Q: What are the starting sequences?

A: The target is interleukin-17B: MDWPHNLLLLLVISIFLGLGQPRNPKGKRKGQGRPGTLAPGPHQMPLDLVSRVKPYARMEEYERNLGEMVAQLRNSSEPAKRKCEVDLQLWLSNKRSLSPWGYSINHDPSRIPADLPEARCLCLGCVNPFTMQEDRSMVSVPVFSQVPVRRRLCPPPPRTGPCRQRAVMETIAVGCTCIF

The starting minibinder is: DEKARIVNELLEKSIYLAVKYGEDLEELLKRMYELDDKVDDEEIEDVINWNIMNLMMIIQALQ

Predicted structure:
């Protein structure tokens, strides 16, 4: 099959919604600055990858989960506690790491959700596992990931008009790692 | 409503088939943004944006 299935389904969607005639597909350009310039490999992609990537069936569920994480941070009595130490009594990645991290709230009113949890490293160095003390010959560095969010795009004042939303990926710290 | 549910199912299928047959996922993403630009119904926009978010996560996972 050399006909793209995705173009056929998008044509069906456009007709279903009454959005006018799709144009003929033009030759592809290799894009720069777009997320993931991907060429399909000769191997069949594992179909289970698609199912593994979807942790939530609905956007409301995803956004509710993010909001619940933030609500727990606001209700905690130790936000941004800055102790560089390993807590061996907890089996949590951020507490049993030699580059431990806490969480703070990243707030952006132009984003949906406006609040996201953001990792902050608790150490400048890393915890030496033999002394359980900070060792500055090593360095804790943040690990970043892309998080899908929506951005609110509203006309700037004094103009009026409807706001639109746009799905984008946002870079946020999700943990810390130790380098030497 | 029911229209948004149908659009959601079709977009999910489009992503699934594009992955299954090794189609150009970046082109699919471009087309989904173009579809989003044409739609003014909030519920259908939400569905399109959700499927864009899922596709972006799939693209990231394949890198």
């Amino acid at each position: 099959m050399d006909w793209p299935h995705n173009l056929l389904l998008l044509l069906v969607i456009s007709i279903f919604l009454g959005l006018g005639q799709p144009r003929n597909p033009k030759g592809k350009r290799k894009g720069q600055g777009r997320p993931g310039t991907l060429a399909p490999g000769p191997h069949q992609m594992p179909l289970d990858l698609v199912s593994r990537v979807k942790p939530y069936a609905r956007m409301e569920e995803y956004e509710r989960n993010l909001g619940e994480m933030v609500a727990q941070l606001r209700n905690s009595s130790e936000p941004a506690k800055r102790k560089c130490e390993v807590d061996l009594q907890l089996w949590l990645s951020n507490k049993r790491s030699l580059s431990p991290w806490g969480y703070s709230i990243n707030h952006d009113p132009s984003r949906i959700p406006a609040d996201l949890p953001e990792a902050r490293c608790l150490c400048l160095g890393c915890v030496n596992p033999f002394t359980m003390q900070e060792d500055r010959s090593m360095v804790s560095v943040p690990v970043f990931s892309q998080v899908p969010v929506r951005r609110r795009l509203c006309p700037p004042p004094p103009r009026t008009g409807p706001c639109r939303q746009r799905a984008v990926m946002e870079t946020i710290a999700v943990g810390c790692t130790c380098i030497f | 409503d029911e229209k948004a549910r149908i659009v959601n199912e079709l977009l999910e299928k489009s992503i699934y088939l594009a992955v299954k047959y090794g189609e150009d996922l970046e082109e699919l993403l471009k087309r989904m943004y173009e579809l989003d630009d044409k739609v003014d119904d909030e519920e259908i926009e939400d569905v399109i944006n959700w499927n864009i978010m899922n596709l972006m996560m799939i693209i990231q996972a394949l890198q």

All structures and outcomes here are model predictions, not experimental measurements.

Q: What is the site like?

A: The binder has three helices. Helices 1 and 2 meet a largely hydrophobic target helix bearing L9, L10, I13, F16 and L17. Helix 3 lies against target Y56 to M59 and strands carrying P148, R150 and R164 to M169. Each trial mutates the reference, the best binder so far.

Q: What does E45D do?

A: It is predicted to destabilize the complex severely. Binder E45, in helix 3, forms a salt bridge with target R164. Aspartate keeps the charge but may be too short; the variant has no reliable pose to confirm this.

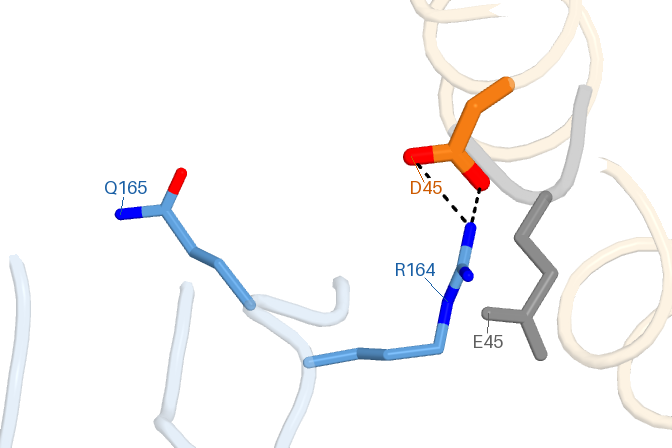
E45D beside target R164 and Q165, with the old side chain gray, the new one orange and target residues blue. Here and below, any dashes link polar atoms that lie close in one sampled model; the description keeps to bonds found in a majority of the models.

Q: And N54Y, also in helix 3?

A: That is computed to be highly unfavorable. Binder N54 has no stable target contact to lose, and the tyrosine variant cannot be placed with confidence, so contacts offer no explanation.

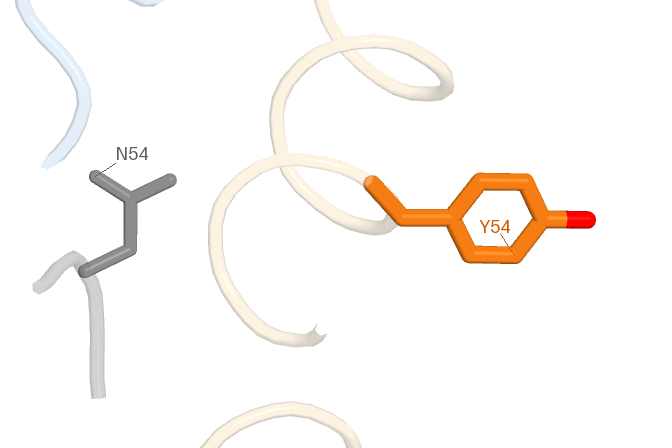
N54Y laid onto the earlier pose, with no target residue near enough to draw.

Q: How about E26V in helix 2?

A: A large destabilization is predicted, again without a trustworthy pose. Binder E26 makes no lasting target contact. Valine suits helices less well than glutamate, so the cost could lie within the binder.

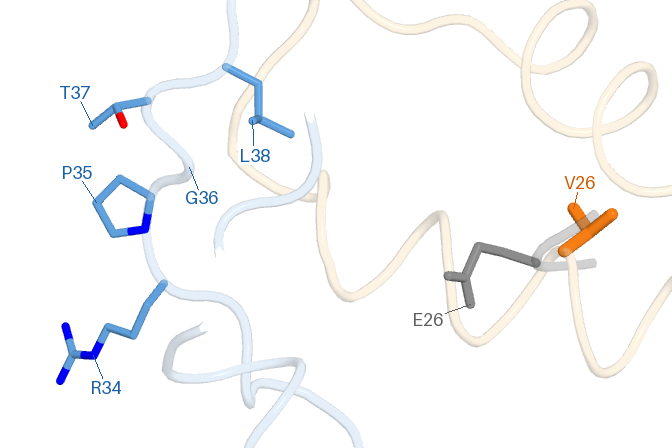
E26V with target R34 to L38.

Q: What if N49Q, W50K and N54Y come together?

A: The set is predicted to stabilize the complex and becomes the reference. The pose shifts. Binder N49 hydrogen-bonds to the backbone of target A167, whereas the longer Q49 bonds to target R150 and Q165. Binder W50 lies against target Y56 to M59 and Y62; K50 keeps Y56 and M59 and adds salt bridges to target E60 and E63. Binder Y54 now rests on target V53, P55, R58 and M59.

Since N54Y alone is unfavorable, context matters. Perhaps removing the tryptophan makes room for the tyrosine, but no single mutation can take the credit.

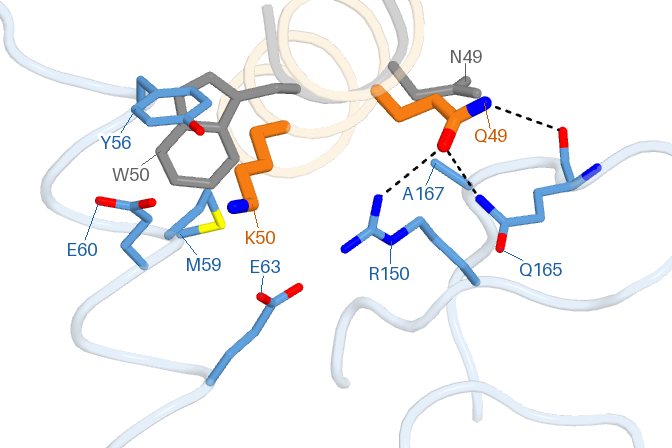
W50K and N49Q with target Y56, M59, E60, E63, R150, Q165 and A167.

Q: What comes of Y33K, K50Y and I52L?

A: Together they are computed to be unfavorable. In helix 2, binder Y33 touches target R166 and bonds to the A167 backbone; lysine does neither. Binder Y50 hydrogen-bonds to target E63 and R150 but gives up the salt bridges, while L52, like isoleucine, touches target A167. Either loss could be responsible.

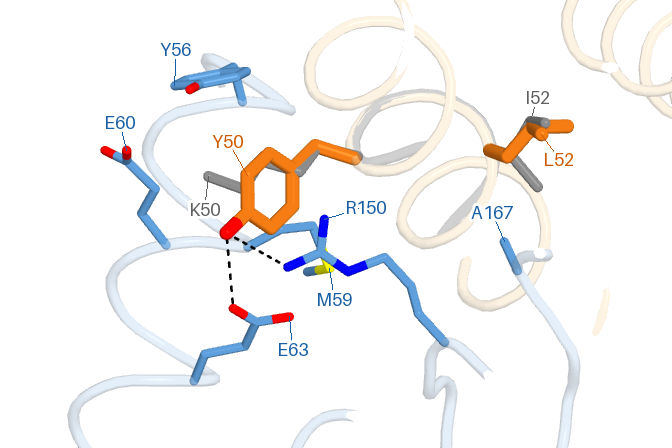
K50Y and I52L, with the old binder laid onto the new pose, near target Y56, M59, E60, E63, R150 and A167.

Q: And K13E in helix 1?

A: This charge reversal is computed to be favorable and joins the reference. Lysine and glutamate both lie against target L9, so the contacts leave the gain unexplained.

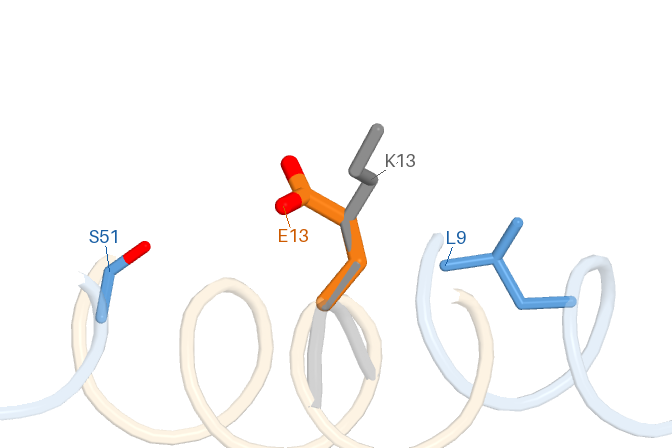
K13E near target L9 and S51, with the old binder laid onto the new pose.

Q: What does L10V do?

A: Predicted stability is about unchanged, and the reference stays. The shorter side chain in helix 1 loses target I13. As the pose shifts, binder K3 and I6 leave target F16, but new contacts, such as binder M53 with target V149, may compensate.

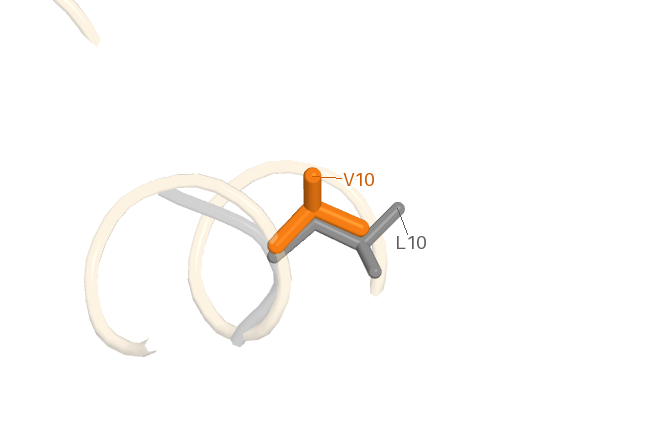
L10V, with the old binder laid onto the new pose and no target residue near enough to draw.

Q: What about A4V, L10I and Y21N, all in helix 1?

A: They are computed to be roughly neutral. Binder position 4 remains without a steady contact, I10 keeps target I13 and adds L9, and N21 loses the tyrosine's contact with target H5. Binder E23 also loses backbone hydrogen bonds to the target, so gains and losses may cancel.

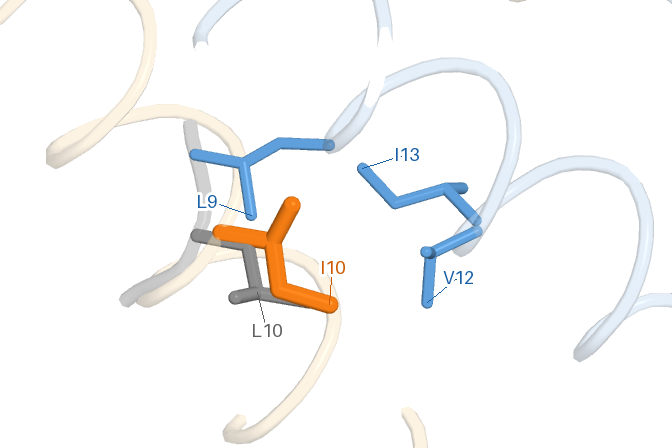
L10I with target L9, V12 and I13.

Q: How do K20R, L35Y and K38H fare?

A: They are predicted to destabilize the complex greatly. Binder K20, in helix 1, only grazes target L47; in helix 2, L35 meets target I13 and K38 meets target L19. Rings might crowd that target surface, but with no dependable pose the cause stays open.

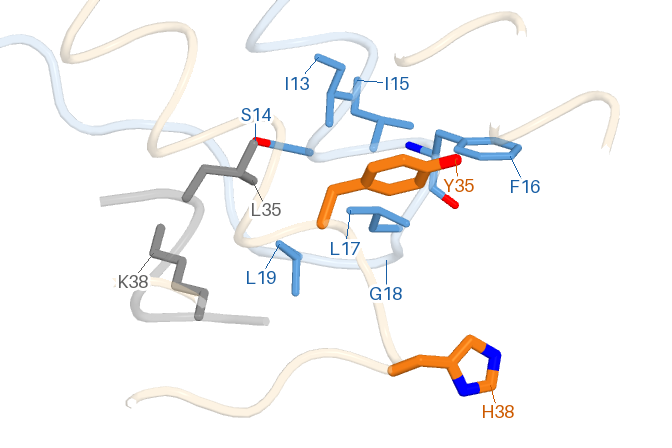
L35Y and K38H laid onto the earlier pose, beside target I13 to L19.

Q: And L62F, at the end of helix 3?

A: The prediction hardly moves. Neither leucine nor phenylalanine holds a target contact here, which probably explains the tolerance.

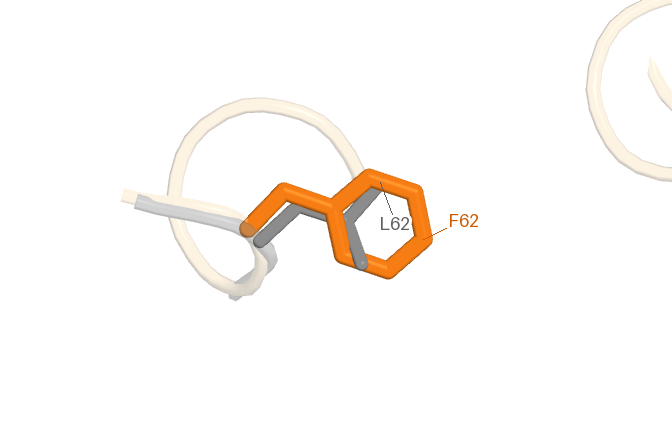
L62F, with the old binder laid onto the new pose and no target residue near enough to draw.

Q: What happens with Y21H, D46L and Q49N?

A: The net effect is computed to be neutral. Binder H21 merely brushes target H5. In helix 3, L46 gives up the aspartate's hydrogen bond to target Y56 and salt bridge to R150, but also removes a negative charge near target E60. Binder N49 leaves target R150 and bonds to the Q165 and A167 backbones. A new salt bridge from binder D36 to target R164 may help offset the losses.

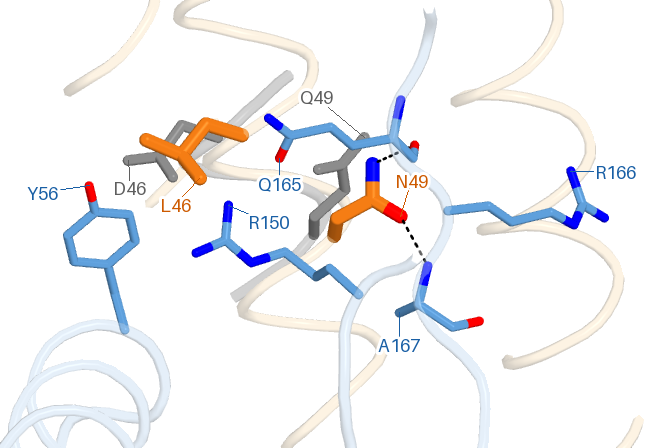
Q49N and D46L with target Y56, R150 and Q165 to A167.

Q: And S14L, D24E and M57K?

A: This combination is computed to be very unfavorable. In helix 1, binder position 14 trades target N6 and L9 for L8. The loop residue 24 loses its faint contact with target N6. In helix 3, K57 keeps target P148 but loses M59, bringing charge to a nonpolar spot. The pose shifts, taking binder V7 off target I13 and F16, and any of the mutations could contribute.

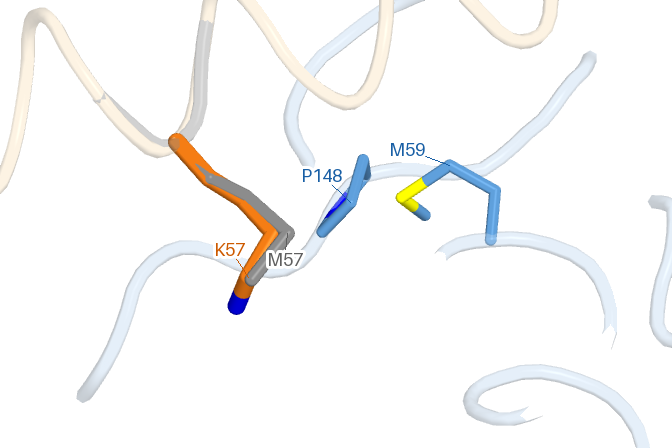
M57K near target M59 and P148, with the old binder laid onto the new pose.

Q: What does D46F do?

A: It is predicted to destabilize the complex sharply. The ring lies against target Y56 and R150 without the aspartate's polar bonds, and binder K50 loses its packing against target M59 and E60. Because leucine is tolerated here, albeit with other mutations, bulk may matter more than the lost charge.

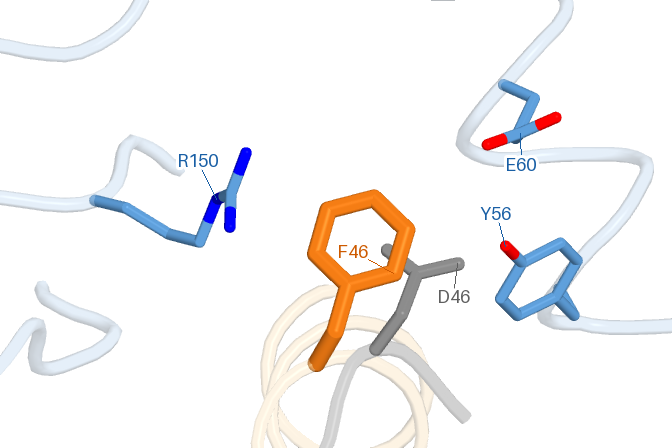
D46F with target Y56, E60 and R150.

Q: How about R31E in helix 2?

A: Little change is predicted. Glutamate loses the arginine's contact with target P25 and its bond to the R23 backbone, yet still lies against target L7 and L10. That packing may count for more than the charge.

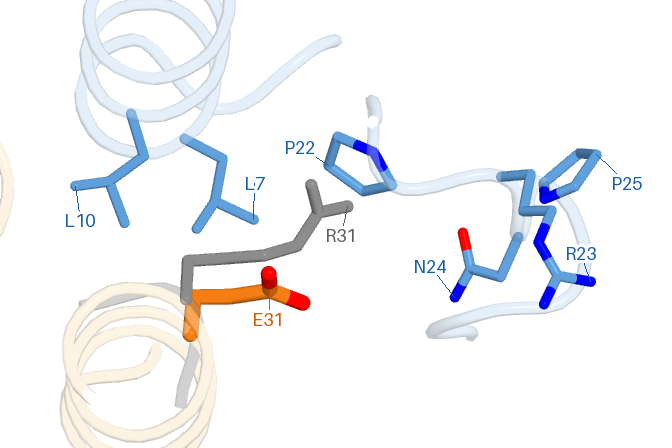
R31E with target L7, L10 and P22 to P25.

Q: And Y54K?

A: The computed effect is strongly unfavorable. Binder Y54 covers target P55, R58 and M59, while lysine touches Y56 and M59, and binder E12 comes away from target K54 and P55. In this pose, a broad ring probably suits the patch better than a positive charge near target R58.

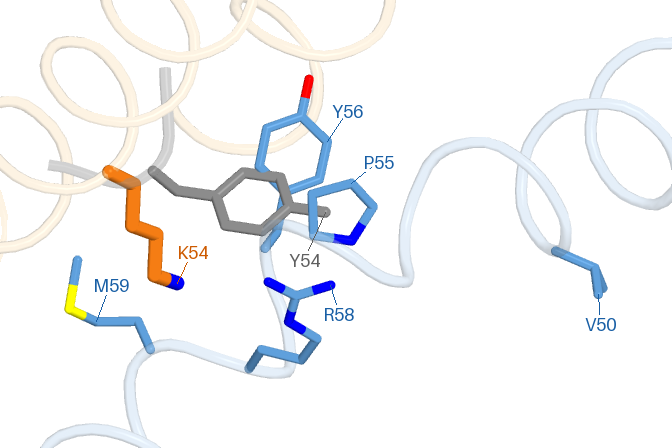
Y54K with target V50, P55, Y56, R58 and M59.

Q: What about L28Y, I44W and Q60L?

A: They are predicted to destabilize the complex substantially. Binder L28, in helix 2, meets target N6 and L10, and I44, in helix 3, meets target L17; the aromatic replacements lose these contacts. Binder position 60 moves from target Q146 to M169. The pose shifts, and helix 1 loses contacts with target I13 and F16. The rings may be too large, though neither is tried alone.

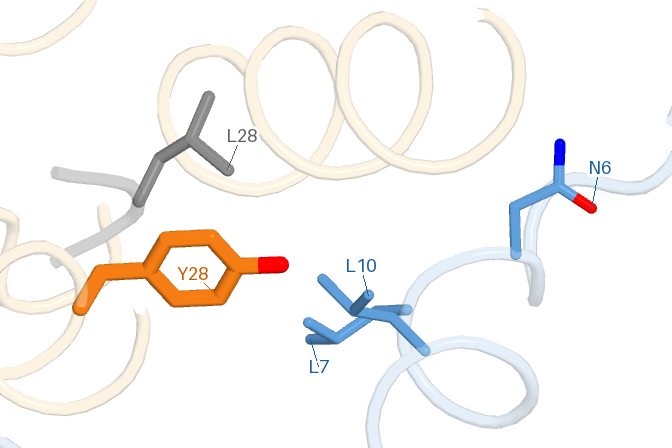
L28Y with target N6, L7 and L10.

Q: Which design comes out best?

A: The one carrying K13E, N49Q, W50K and N54Y, computed to be far more favorable than the start, with a confidently predicted interface: DEKARIVNELLEESIYLAVKYGEDLEELLKRMYELDDKVDDEEIEDVIQKNIMYLMMIIQALQ

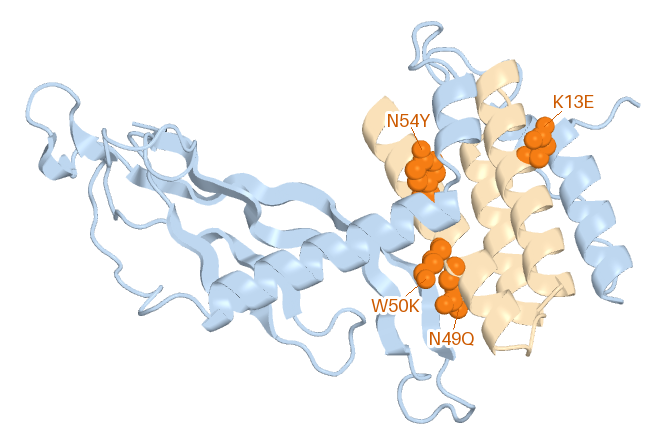
The final complex, target pale blue and binder pale orange, with side chains that differ from the start as orange spheres.

Q: So what does this target want from a binder?

A: The predictions favor aliphatic side chains along the target's L10 to L17 surface, at binder positions 7, 11, 28, 35 and 44, though the evidence comes from contacts and grouped mutations. In helix 3, they favor the combination of Q49 bonding to target Q165, K50 pairing with target E60, and Y54 covering target P55, R58 and M59, with methionines against target P148. They also prefer glutamate to lysine at binder position 13 and, in the starting design, glutamate to aspartate at 45 and to valine at 26.

Binder positions 10, 31 and 62 tolerate the substitutions tried. The predictions argue against phenylalanine at 46, lysine at 54, and tyrosine at 54 while N49 and W50 remain. More tentatively, they disfavor rings at 28, 35 and 44 and a positive charge at 57.